Variants of a minibinder against a RimI-like acetylase

Our target is the ribosomal protein S18 acetylase RimI-like enzyme from Bacillota.

Target sequence: MLNKDLPYCDIIMKADAKVATNHKILTLPEGYSYKMYEDGDEEHWIEIEYSVHEFESKEKARDYFNRVFMPYKDTLPKRMCFILDENKNYVATSSAWFKNSKERYYAVLHWVSTSPSAQGKGLGRAIVTYALSKFKETDPEEKEIFLHTQTWSYKAVGLYGKLGFKITELPLLDSATDPKAYEVLKKVMHPKHYELII

Starting minibinder sequence: MKLSPRVKEIMRRYYREFREEAGLVPHDDVAYLALEDLVRLALAGESLSSSIGRKYGLSEELIRAAERYAREVAREAR

Every structure and outcome here is a model's prediction, and none has been tested in the laboratory.

We begin with variant Arg16Lys, which is predicted to preserve affinity. Arg16, on the binder's first helix, forms a salt bridge with the target's Asp10. Lysine keeps the positive charge but is shorter, and here it finds no lasting partner. Losing this bridge apparently costs little. The starting design remains our incumbent, the best design so far and the one on which the next edit is made.

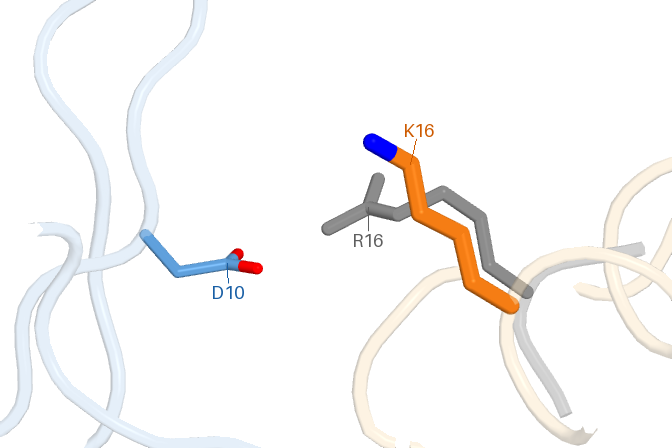
Arg16Lys is shown beside target Asp10, with the old side chain in gray, the new one in orange and the target residue in blue. Throughout, dashed lines are the polar contacts of just the one model drawn; the text follows the consensus of the predictions, so the two can differ.

Predicted binding after Tyr32Lys is sharply reduced. Tyr32, on the binder's second helix, lies against the target's Leu173 and Asp174. With lysine there, the binder can no longer be placed reliably on the target. You might expect a positive charge to suit the aspartate, but a thin, flexible chain seems a poor substitute for a broad ring.

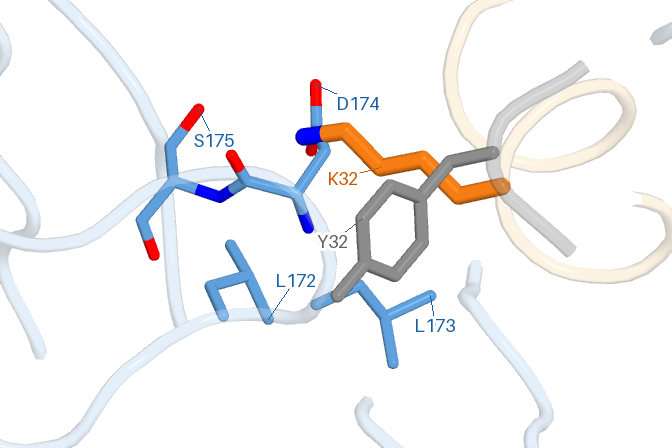
Tyr32Lys is overlaid on the earlier design's pose, beside target Leu172, Leu173, Asp174 and Ser175.

If the binder undergoes Lys2Asn, the complex is expected to form about as readily. In the binder's opening loop, both lysine and asparagine rest against the target's Glu103, which suggests that this contact does not need a positive charge. The incumbent stays.

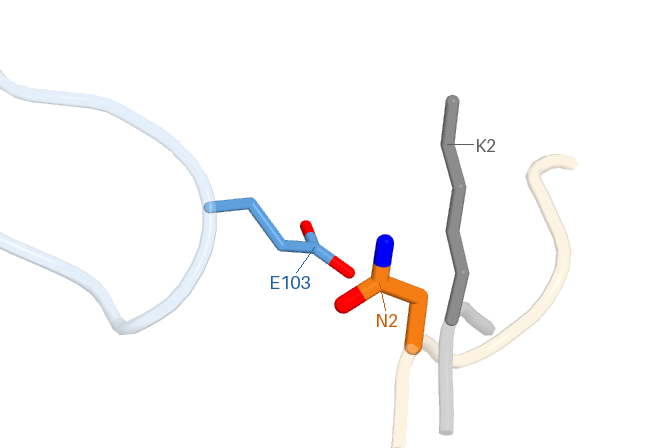
Lys2Asn is shown with target Glu103.

Variant Val25Ser/Leu62Glu is predicted to enhance affinity. Val25, in a binder loop, sits against the target's Phe55, Tyr64 and Trp111, while the smaller serine keeps only Tyr64. On the fourth helix, Leu62 has no stable contact, and the glutamate replacing it just grazes the target's Arg67.

Elsewhere, binder Arg19 gains a salt bridge to target Asp10, and target Arg67 gains a backbone hydrogen bond from binder Gly57 and packing from binder Leu58. An acid near that arginine may help the binder settle, but we cannot divide the credit between the edits. Both go forward in the new incumbent.

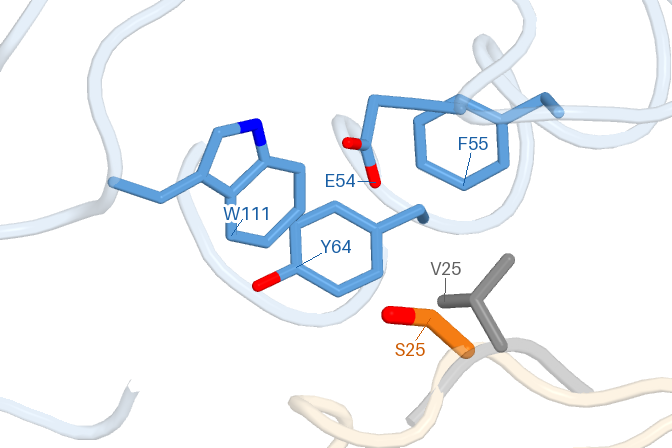
Val25Ser is shown among target Glu54, Phe55, Tyr64 and Trp111.

Modelled binding after Asp29Ser is essentially unchanged. On the binder's second helix, serine leans on the target's Lys99 as aspartate does, so the negative charge appears dispensable. A backbone hydrogen bond from binder His27 to target Tyr64 disappears without evident cost. We keep the incumbent.

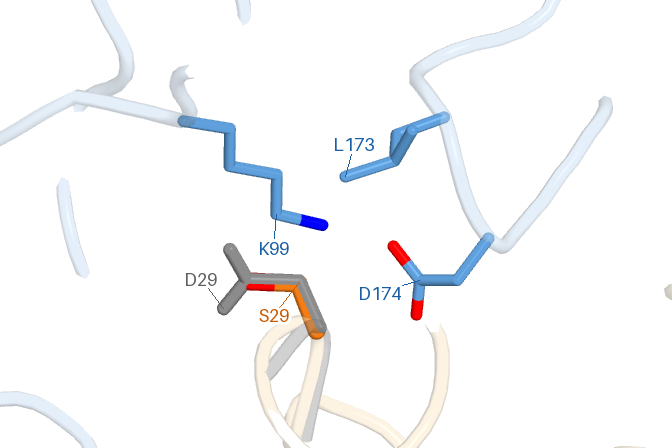
Asp29Ser is shown with target Lys99, Leu173 and Asp174.

With Leu3Lys, the complex is expected to form less readily. Either side chain in this opening loop only brushes the target's Glu103, so the added charge earns no salt bridge. Farther away, binder Leu33 loses contact with target Ser101. Perhaps the leucine at position 3 helps hold the binder's shape, though the local contacts leave the cause open. Leu3 stays.

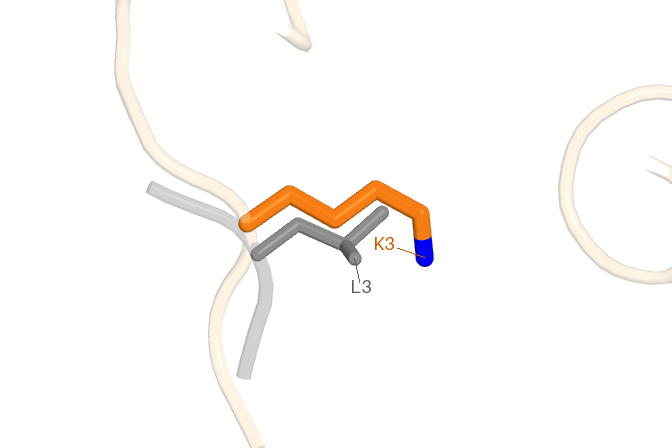
Leu3Lys is shown with no target residue near enough to draw.

Variant Tyr32Glu is predicted to lower affinity greatly. The ring's packing against target Leu173 and Asp174 gives way to a complex with no dependable arrangement. Repulsion from the aspartate could contribute, but since lysine also fares badly, the missing ring is the simpler explanation. The edit is dropped.

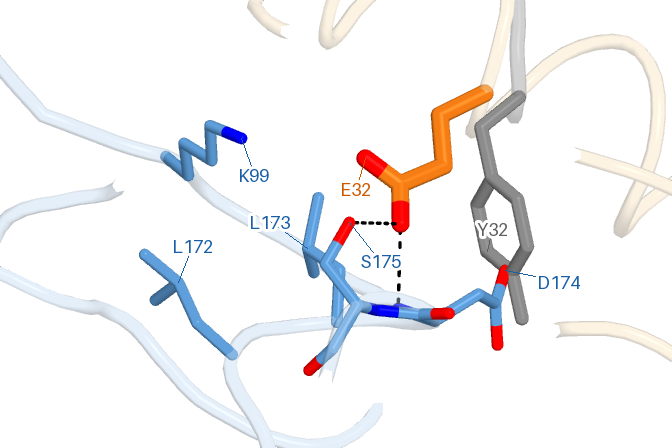
Tyr32Glu is shown with target Lys99, Leu172, Leu173, Asp174 and Ser175.

Computed binding after Gly23Asp/Tyr32Arg is much reduced. In the incumbent, loop residue Gly23 skims the target's Lys60, and Tyr32 covers the target's Leu173 and Asp174. Each edit offers a complementary charge, yet the binder's placement becomes uncertain. Losing the tyrosine is probably enough to explain this, so we learn little about position 23. Neither edit is kept.

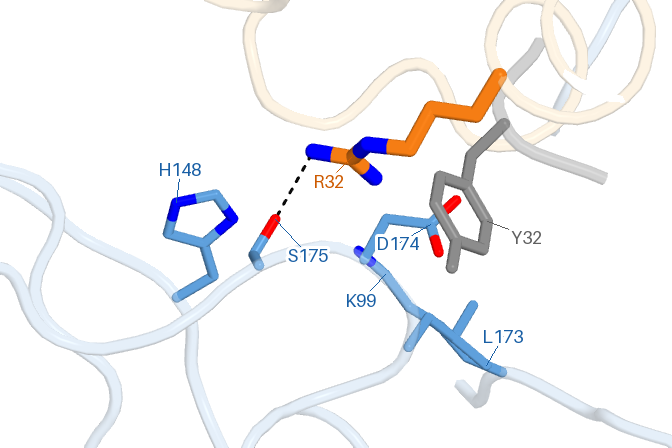
Tyr32Arg is shown with target Lys99, His148, Leu173, Asp174 and Ser175.

If we make Asp28Asn, the complex is predicted to form less readily. Asp28, in a binder loop, lies against target Tyr64 and forms a salt bridge with target Arg67. Asparagine has nearly the same shape and keeps the packing, but it is neutral and loses the bridge.

Other contacts shift too: binder Asp29 gains a bridge to target Lys99 but nears the like charge of target Asp174, while binder Arg12 loses a hydrogen bond and binder Arg19 its salt bridge. The charge at position 28 plausibly helps align the whole interface, and we retain it.

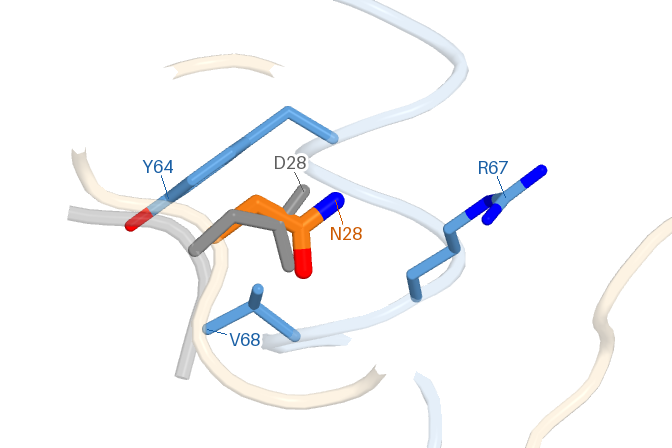
Asp28Asn is shown with target Tyr64, Arg67 and Val68.

Variant Leu33Ile is modelled as lowering affinity. Leu33, on the binder's second helix, reaches both Ser101 and Leu173 of the target, whereas isoleucine reaches only Leu173. The two side chains are the same size, so shape is the likely issue: isoleucine branches closer to the backbone, which also suits a helix less well. The incumbent stands.

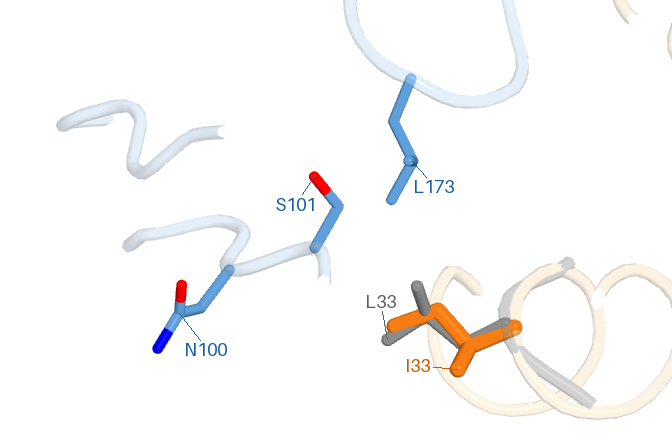
Leu33Ile is shown with target Asn100, Ser101 and Leu173.

Predicted binding after Met11Ala is improved. Neither residue at this position on the binder's first helix keeps any contact with the target, so the contacts do not explain the gain. Alanine favors helices and might steady this one, but that is conjecture. The edit joins Ser25 and Glu62 in the new incumbent.

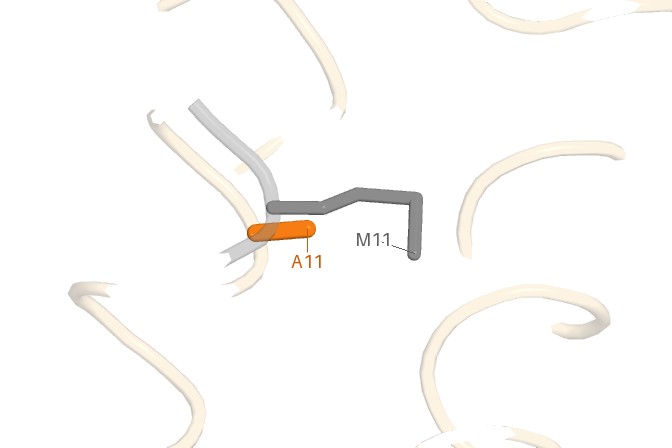
Met11Ala is shown with no target residue within drawing range.

When this incumbent undergoes Arg16Lys, its complex is expected to form about as readily as before. This time lysine preserves the salt bridge with target Asp10. We have now seen the same outcome with the bridge lost and with it kept, which suggests that it contributes little. Arg16 remains.

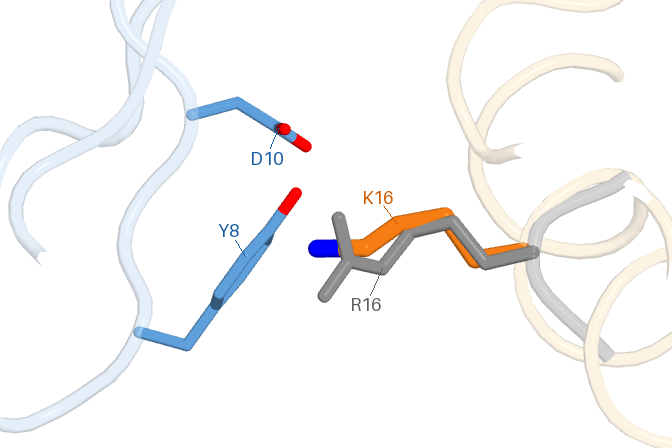
Arg16Lys is shown with target Tyr8 and Asp10.

Variant Tyr32Gly is predicted to lower affinity severely. With no side chain, the position loses target Leu173 and has only a glancing contact with target Asp174. The binder's first helix picks up some contacts, including a bridge from Arg19 to that aspartate, but its Arg12 lets go of target Pro171, Leu173 and Ser175. Glycine adds no charge, which strengthens the inference that the ring itself matters. We keep the tyrosine.

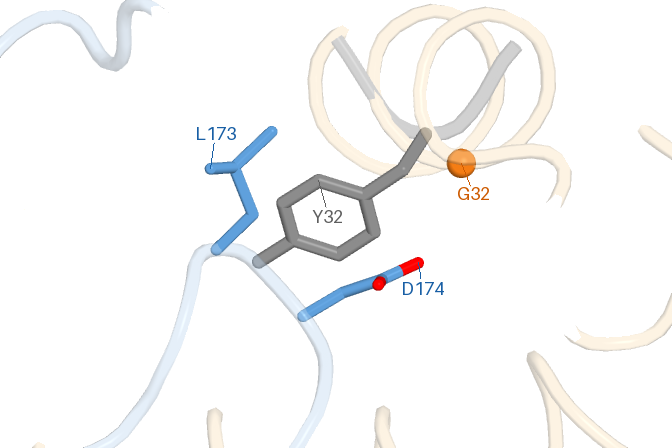
Tyr32Gly is shown with target Leu173 and Asp174.

Modelled binding after Leu33Phe/Leu58Val is greatly reduced. In the incumbent, Leu33 fits against target Ser101 and Leu173, and loop residue Leu58 against target Arg67. The variant yields no trustworthy bound structure. Phenylalanine may be too bulky, or valine too short, and this pairing cannot tell us which matters. Both leucines stay.

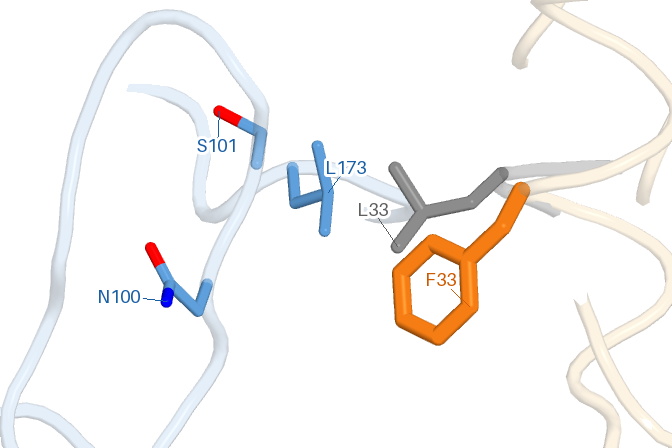
Leu33Phe is overlaid on the earlier design's pose, beside target Asn100, Ser101 and Leu173.

If the binder undergoes Tyr15Phe, the complex is predicted to form more readily. This edit on the first helix removes only a hydroxyl group, and the ring rests on target Asp174 both before and after. The contacts show no clear cause, although phenylalanine may avoid the cost of partly burying a polar group. This variant becomes the incumbent.

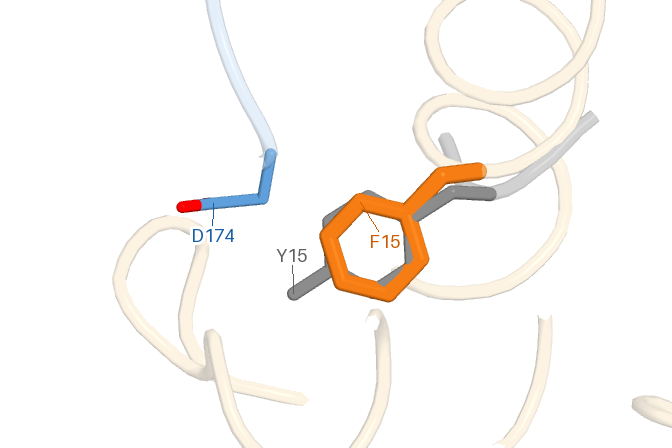
Tyr15Phe is shown with target Asp174.

Variant Ala22Met/Leu33Asp is computed to have far lower affinity. Position 22, on the binder's first helix, keeps its backbone hydrogen bond to target Lys60. At position 33, leucine's packing against target Leu173 dwindles to a faint touch. A short, charged side chain facing a hydrophobic one is the likelier culprit, though methionine may share the blame. Neither edit goes forward.

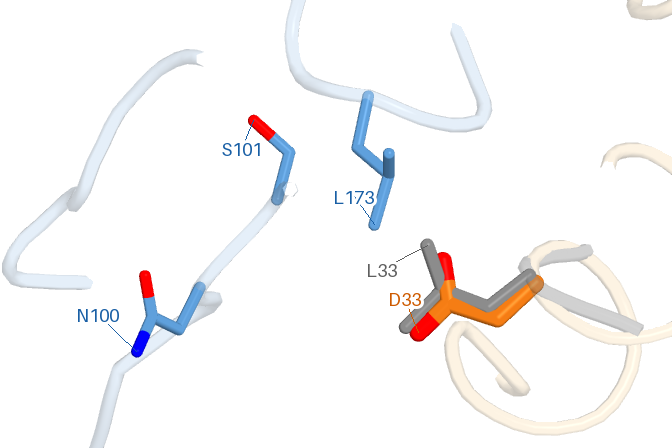
Leu33Asp is shown with target Asn100, Ser101 and Leu173.

Expected binding after Arg12Leu is reduced. From the binder's first helix, Arg12 stretches along target Pro171, Asp174 and Ser175 and donates a hydrogen bond to the backbone of target Leu173. Leucine retains only Asp174 and Ser175, and a new contact between binder Asp29 and target Asp174 does not appear to compensate. Arginine's reach and polar tip both seem useful, and it stays.

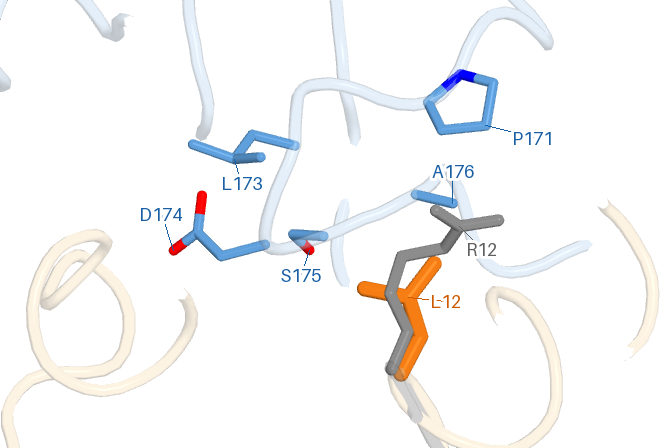
Arg12Leu is shown with target Pro171, Leu173, Asp174, Ser175 and Ala176.

With Glu62Tyr, the complex is predicted to form less readily. In this incumbent, Glu62 on the fourth helix forms salt bridges with target Lys60 and Arg67, while tyrosine holds on to nothing. Binder Gly57 also loses its backbone hydrogen bond to that arginine, and binder Lys55 approaches the like charge of target Lys102. The basic patch facing position 62 appears to prefer an acid, and the incumbent holds.

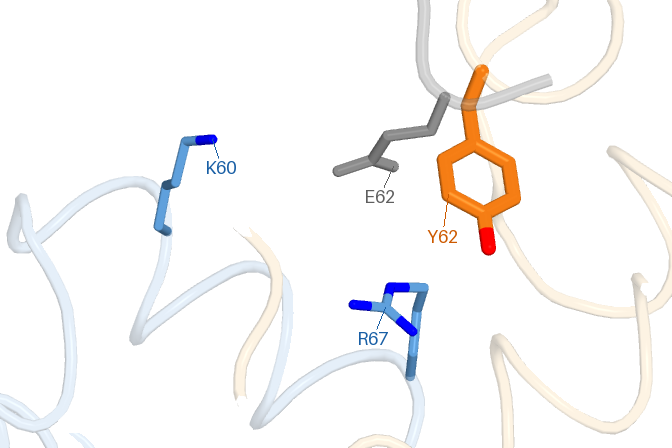
Glu62Tyr is shown with target Lys60 and Arg67.

The best design overall is therefore Met11Ala/Tyr15Phe/Val25Ser/Leu62Glu. It ranks far above the start in the predictions, and its interface is modelled with confidence.

Final sequence: MKLSPRVKEIARRYFREFREEAGLSPHDDVAYLALEDLVRLALAGESLSSSIGRKYGLSEEEIRAAERYAREVAREAR

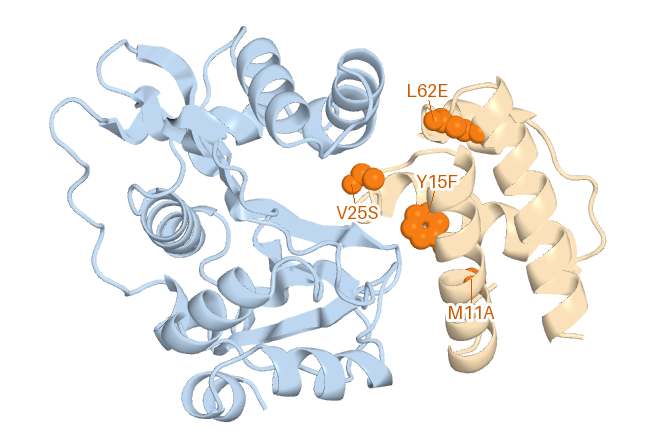
The whole final complex is shown with the target in pale blue, the binder in pale orange and the side chains that differ from the start as orange spheres.

So what does this target want from a binder? Above all, the predictions favor close packing on the target loop around Leu173 and Asp174. On the binder, that means the ring of Tyr32, a leucine at 33, the long, hydrogen-bonding Arg12, and phenylalanine in preference to tyrosine at 15.

They also favor acids facing the target helix that carries Lys60 and Arg67, supplied by binder Asp28 and Glu62. Backbone hydrogen bonds from binder Ala22 and Gly57 and packing from Val30 and Leu58 surround those bridges. Binder His27 meets target Trp111 and His148, and binder Lys8 and Arg19 pair with target Glu103 and Asp10, though no variant edits those three positions. Alanine is favored at binder position 11, away from the interface, while the case for Ser25 rests on its pairing with Glu62. Binder positions 2, 16 and 29 tolerate the polar replacements tried.

The predictions disfavor neutralizing binder Asp28 or Glu62, trading Arg12 for leucine, placing lysine at position 3, or reshaping Leu33 even to isoleucine. Most consistently, they disfavor giving up the ring at position 32, even for a charge that looks complementary to the target.